A nanobody against the Actinomycetes mini-circle protein

The starting design was a 116-residue nanobody that lay against the helices of its target, the mini-circle protein from Actinomycetes, using both its framework and its CDR loops. All structures and binding effects described here were computed, and none is an experimental finding.

Target sequence: MRGPGAELAARSVEPSTLSLLGLVRHLADVERRWFRQVLAGQDAPPRFSSAVNPDGDFDGATPEAAEEAWQVWRDEVAFADQFASEAPDLDVSGHDDWRGEVSLRWVLVHLVEEYARHNGHADLLRERIDGAIGV

Starting design: EVQLVESGGGQVETGGSLRLSCQASGSTFSSYIMAWFRQRPGKEREFVATITPSGSLATYGSSVKGRFTISRDNAKSTVYLQMNSLKPEDTAVYYCYALYELFGSWGQGTQVTVSS

Folding the sequences together gives this model.
């Protein structure tokens, strides 16, 4: 499914690999916020974006950062999977400064929605990568 | 990349039931998070239900909780949505969604129409 054409076209003017890395970095920070910071209560600021650079997840996606981006994302997903597997039920909750108390149930729904929202971006980038490098 | 085909949609009266199926083909189904979304007339696509790869955890949107049940049969590469106590506001195109790591795939959708 296609996402917004103008925004995706702008991101796809750069090498498609860089745009995919931006998405990886973004989703890593999303996983980290909801599982590590909110549900687990750790002091876990975002790895790639910040208050000074809110778009640092995408703006910092360079070829040199590729290995770090994938490793961080896998680490945050692994943490999230372990947290969910150890939770006694879906009503276990954490605190978010804006939303107040949020449950594991809410977080899981939010994450599925987040990945689904970005699905069109990933599909278009994957098509360009496949076409450009023949994989 | 997984291909998804929904079935089981149709017209049903208020209070009735339908069971949607989503058949996956391609790579390993048991590694995918599976979900159902729907798009009601004039609305954006909205979350309905999701289930983990093993089937051990399932959760639902607030408007369908208690009425809809998601399940999966990994041996048949199929996810289901059992919809009970249907209401006119459940009228929508229902989409199957499969997520593996960063990449998701959508089915083509199946129409559910709940008449008064």

Numbering runs sequentially along each chain, without an antibody scheme. The binder's framework residues F37, F47 and W106 together covered target V109, V112, E113 and A116, while its K65 lay near the like-charged target R105. In CDR2, T50 met target V112 and L57 met target L90. CDR3 reached target Y115 and N119 and a hydrophobic group that included L20, V24, L27, W70 and W73. This was the initial working design, the best so far against which a new design was compared.

The first design combined T50→E and L57→M, changing the CDR2 residues that rested on target V112 and L90. With these mutations, the binder likely ranked below the working design. No reliable pose emerged. A carboxylate beside a valine may have been costly to bury, but the two effects could not be separated. Neither mutation was kept.

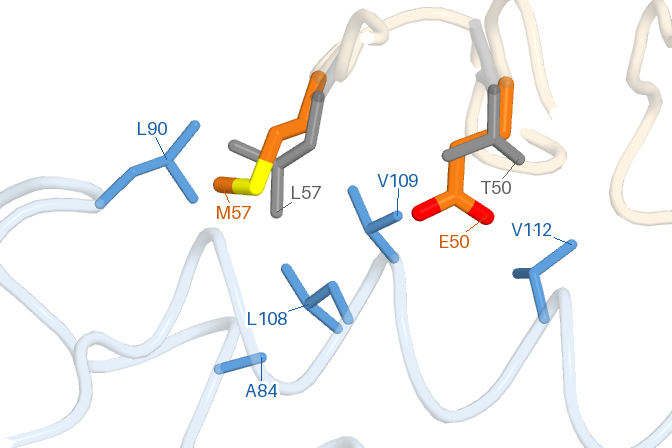
T50→E and L57→M are shown with old side chains in gray, new ones in orange, and target A84, L90, L108, V109 and V112 in blue. The close-ups each come from a single predicted structure, whose polar contacts are dashed; only those that persist from model to model count as bonds in the text.

The next design paired T50→I with L99→A in CDR3. T50 had touched target V112, and L99 had leaned on target Y115. Relative to the working design, predicted binding deteriorated. The binder could not be placed with confidence, and the pair was dropped. Isoleucine would seem to suit a valine neighbour, but its bulk may not have fitted, or alanine may have been too short to reach Y115.

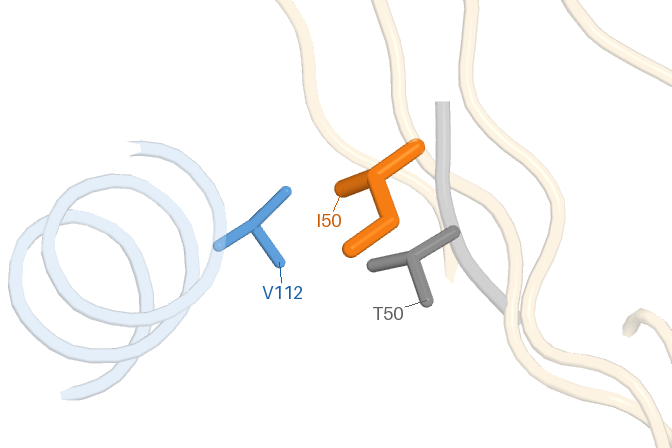
T50→I is shown beside target V112.

Y97→W and L99→F enlarged two CDR3 residues, the first of which had contacted target A116 and N119 and the second Y115. According to the prediction, they made the binder worse at holding the target. The new contacts were uncertain. Larger rings might have crowded the helix bearing those target residues, and the working design stayed as it was.

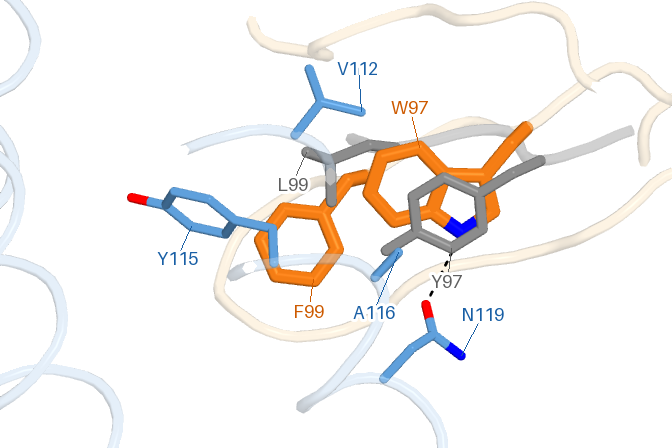
Y97→W and L99→F are shown with target V112, Y115, A116 and N119.

T59→Y in CDR2 came with F103→E in CDR3. T59 had only grazed target L90, R105 and V109, whereas F103 had lain against L20, A122 and R126. In silico, this variant's affinity declined relative to the working design. It gave no dependable pose and was set aside. Glutamate could in principle pair with R126, but losing a hydrophobic ring, or adding one at binder position 59, may have cost more.

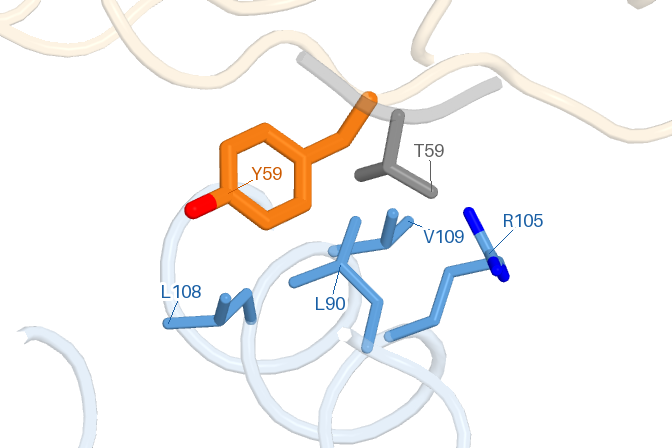
T59→Y is shown among target L90, R105, L108 and V109.

Another design carried L102→I and G104→Q in CDR3. L102 had nestled among target V24, L27, W70 and W73, and the backbone of G104 had hydrogen-bonded to target N119. Under these mutations, expected affinity for the target went down. No clear binding position was found, and both were discarded. Isoleucine branches closer to the backbone than leucine, and glutamine lacks glycine's flexibility, so either could have disturbed the loop.

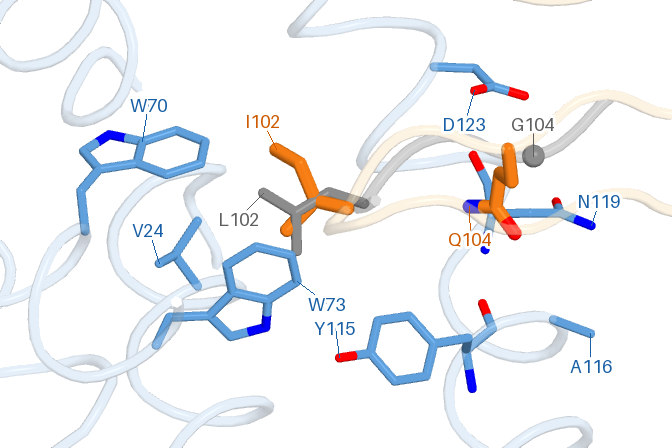
L102→I and G104→Q are shown with target V24, W70, W73, Y115 and N119.

L99→F was then combined with G104→A, at the binder's contact with target Y115 and its backbone hydrogen bond to N119. With this pair, the binder likely fell below the working design. Its placement was unresolved, and it was not carried forward. Even a methyl group may have been unwelcome at position 104, although the phenylalanine could equally have been responsible.

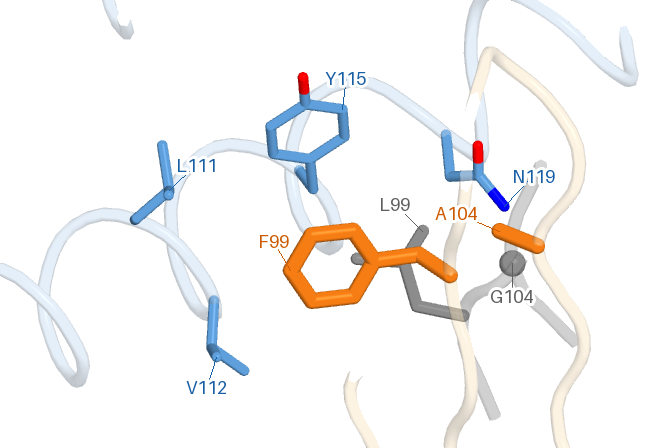
L99→F and G104→A are shown with target L111, V112, Y115 and N119.

L102→G, made alone, removed the CDR3 side chain that had touched target V24, L27, W70 and W73. Modelled binding deteriorated relative to the working design. There was no trustworthy pose to inspect, but glycine probably left that hydrophobic patch uncovered and may also have loosened the loop. The leucine was retained.

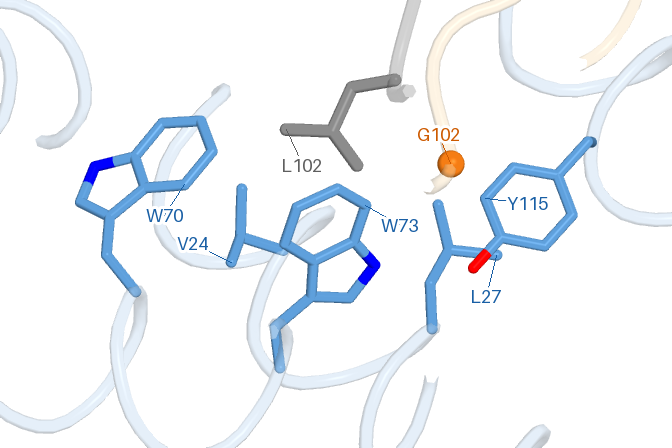
L102→G is shown with target V24, L27, W70, W73 and Y115.

The following design joined L99→F to S105→T. In CDR3, L99 had rested on target Y115, and S105 had only brushed N119. The prediction was that these mutations made the binder worse at holding the target. No firm pose resulted, and the starting sequence remained the working design. All three designs containing F99 had lost ground, which suggested a poor fit for the ring near Y115, although it was never tested alone.

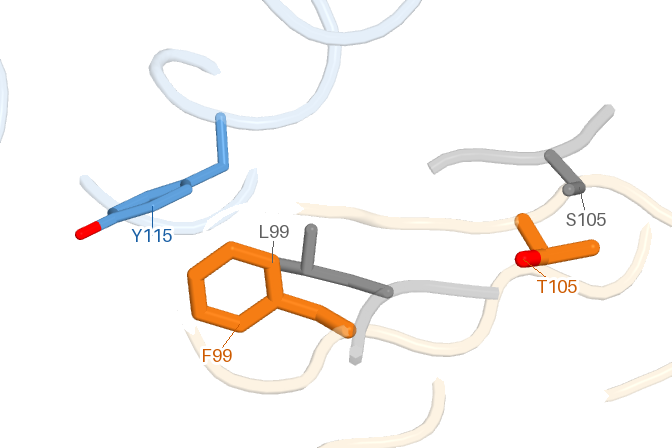
L99→F and S105→T are shown with target Y115.

L57→K in CDR2 was paired with L99→I in CDR3, replacing the leucines that had met target L90 and Y115. In silico, the variant's affinity improved over the working design. K57 lay along target A87, D89 and L90 and hydrogen-bonded to the backbone of A84 and A87, while I99 kept the Y115 contact. Elsewhere, binder T52 gained a contact with target L108, Y97 gained a hydrogen bond to the backbone of target A116, and E101 left target W73. Lysine plausibly suited this spot, where a target helix gives way to a loop, because its hydrocarbon stem can pack while its amine reaches exposed carbonyls. The credit could not be divided, and both mutations entered the working design.

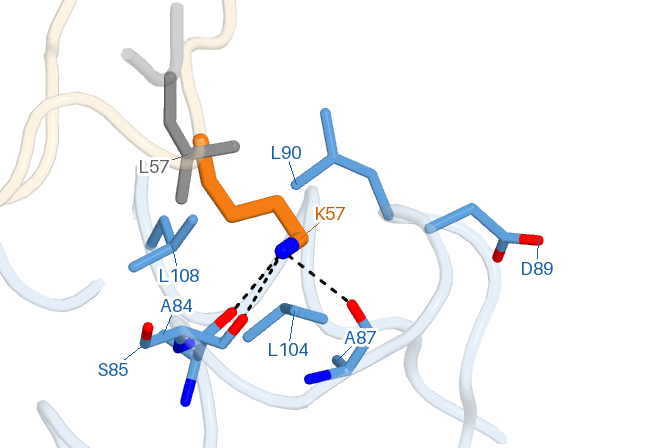
L57→K is shown with target A84, S85, A87, D89, L90 and L108.

On that background, S56→R changed a CDR2 residue that had lightly touched target A84 and S85. Under this mutation, predicted affinity went down sharply. The binder had no reliable placement. A long side chain may have lacked room at the end of the target helix, or a second positive charge may have unsettled the neighbouring binder K57. The mutation was dropped.

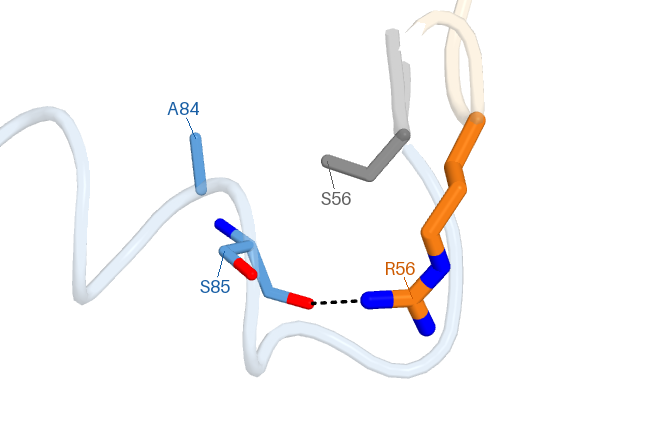
S56→R is shown beside target A84 and S85.

F103→L replaced the CDR3 ring that, in the working design, lay on target A122 and R126. With this mutation, the binder likely ranked above the working design. L103 settled against target L23 instead. The position stayed hydrophobic, and the smaller, branched side chain probably fitted better against the helix carrying L23. Because it was made alone, the predicted gain belonged to this mutation, which joined K57 and I99 in the working design.

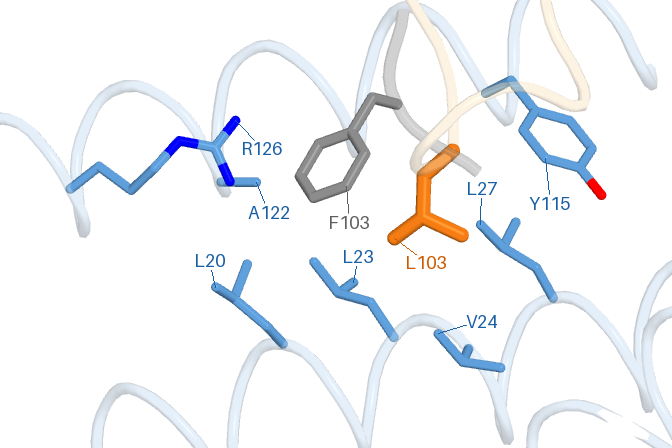
F103→L is shown with target L20, L23, V24, L27, A122 and R126.

S56→W in CDR2 was tried together with Y100→K in CDR3. S56 had been at the edge of contact with target A84 and S85, and Y100 had no consistent partner on the target. Relative to the working design, computed binding deteriorated greatly. The pose was uncertain, and neither mutation was kept. Tryptophan, like arginine, may have been too large for position 56, though removing the tyrosine could also have mattered.

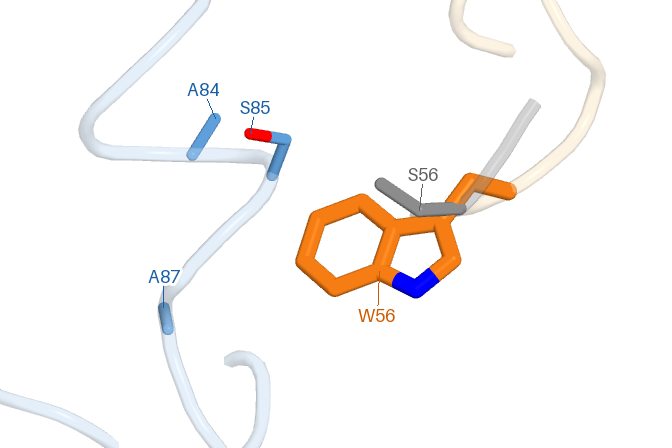
S56→W is shown with target A84, S85 and A87.

Y32→D in CDR1 came with S56→T in CDR2. Y32 had made no lasting contact with the target, and S56 had skimmed target A84 and S85. According to the prediction, the pair made the binder far better at holding the target. Neither new residue made a steady contact, so their own interactions did not explain the result. The gains appeared in CDR3, where I99 added target L111 and L103 added target W70 and W73. An indirect effect on loop shape or seating was possible, but could not be assigned to either mutation. Both were carried into the working design.

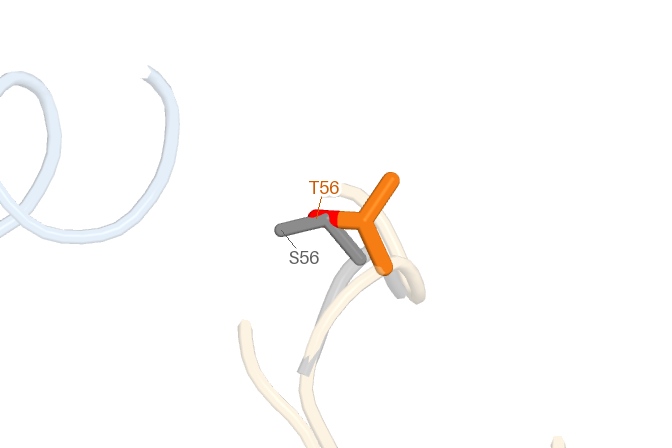
S56→T is shown with the old binder laid onto the new pose and no target residue near enough to draw.

A35→V enlarged a CDR1 residue that had only just reached target V112. In silico, this variant's affinity declined steeply relative to the working design. V35 did press against V112, but the binder shifted, and its T52 lost target L108 while its L103 lost target L27. The extra bulk seems to have acted as a wedge, making a local contact at the expense of packing in two other loops. Alanine was retained.

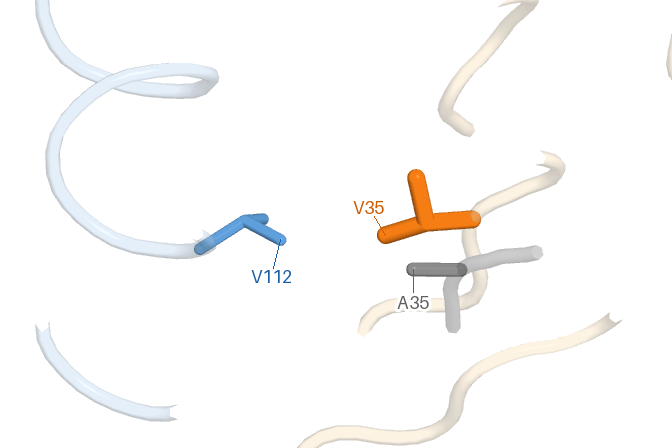
A35→V is shown beside target V112.

I99→L and Y100→F changed adjacent CDR3 residues. By this stage I99 touched target L111, V112 and Y115, while Y100 lay against E31, W73, V77 and Y115 and hydrogen-bonded to E31. Under these mutations, modelled affinity fell by a large margin. L99 kept the same partners, whereas F100 lost the hydrogen bond and exchanged Y115 for L111. Binder T50 and T52 also came away from target V112 and L108. Removing the hydroxyl may have left E31 beside a nonpolar ring without a partner, though the altered branching at position 99 could have contributed. The pair was not kept.

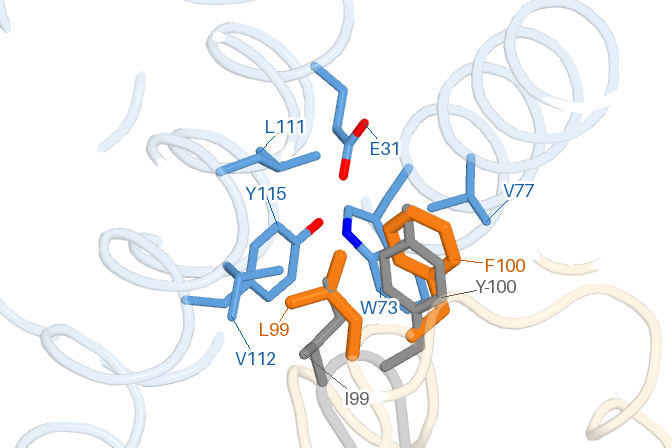
I99→L and Y100→F are shown with target E31, W73, V77, L111, V112 and Y115.

S54→R altered a CDR2 serine that had made a glancing contact with target S85. With this mutation, the binder likely ranked far below the working design. No convincing pose was available to explain why. As at position 56, this stretch of CDR2 may have passed too close to the target to accept a long, charged side chain. The serine stayed.

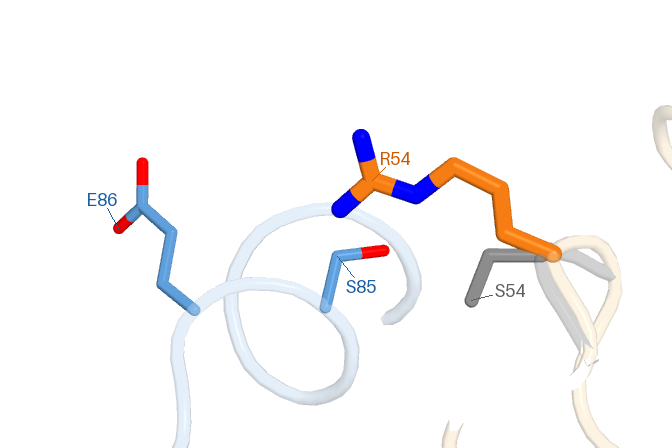
S54→R is shown near target S85 and E86, with the variant laid onto the earlier design's pose.

T59→Y was tried on its own, at a CDR2 position that now rested against target R105. Relative to the working design, predicted binding deteriorated severely. Y59 kept R105 and added target V109, and binder W106 gained target N119, so the contacts did not account for the loss. The ring may have introduced strain, which would also fit the earlier design containing it. The mutation was discarded.

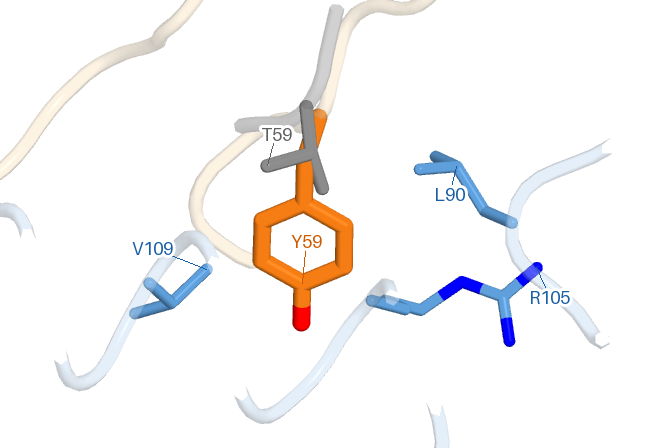
T59→Y is shown with target L90, R105 and V109.

The best design overall carried Y32→D, S56→T, L57→K, L99→I and F103→L. It was predicted to bind far better than the starting design, and its interface was modelled with confidence.

Final design: EVQLVESGGGQVETGGSLRLSCQASGSTFSSDIMAWFRQRPGKEREFVATITPSGTKATYGSSVKGRFTISRDNAKSTVYLQMNSLKPEDTAVYYCYAIYELLGSWGQGTQVTVSS

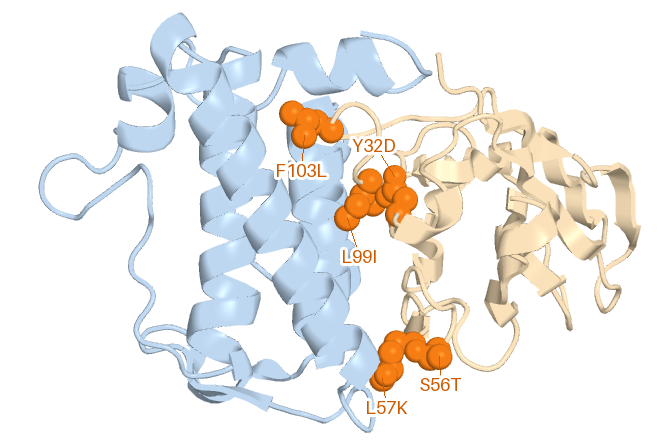
The whole final complex is shown with the target in pale blue, the binder in pale orange, and the side chains that differ from the start as orange spheres.

The predictions favored close hydrophobic cover of the target helix from R105 to A116, supplied by binder F37, F47, T50, T52, T59, Y97, I99 and W106, with Y97 also hydrogen-bonding to the backbone of target Y115 and A116. At binder position 103 they preferred leucine to phenylalanine, and it ended up covering target L23, V24, L27, W70 and W73, much of the patch first held by binder L102. They also favored side chains able both to pack and to hydrogen-bond: lysine at binder position 57 for the backbone of target A84 and A87, and tyrosine at 100 for target E31, although neither was tested in isolation. Binder D32 and T56 were favored as a pair despite making no steady contact.

The predictions disfavored added bulk at binder positions 35, 54 and 59, large side chains at 56, and glycine at 102. Designs with phenylalanine or alanine at 99, or with T50 or G104 replaced, also fared worse, though each carried a second mutation. Overall, they favored modest side chains that preserved the binder's seating over larger ones that merely added a contact.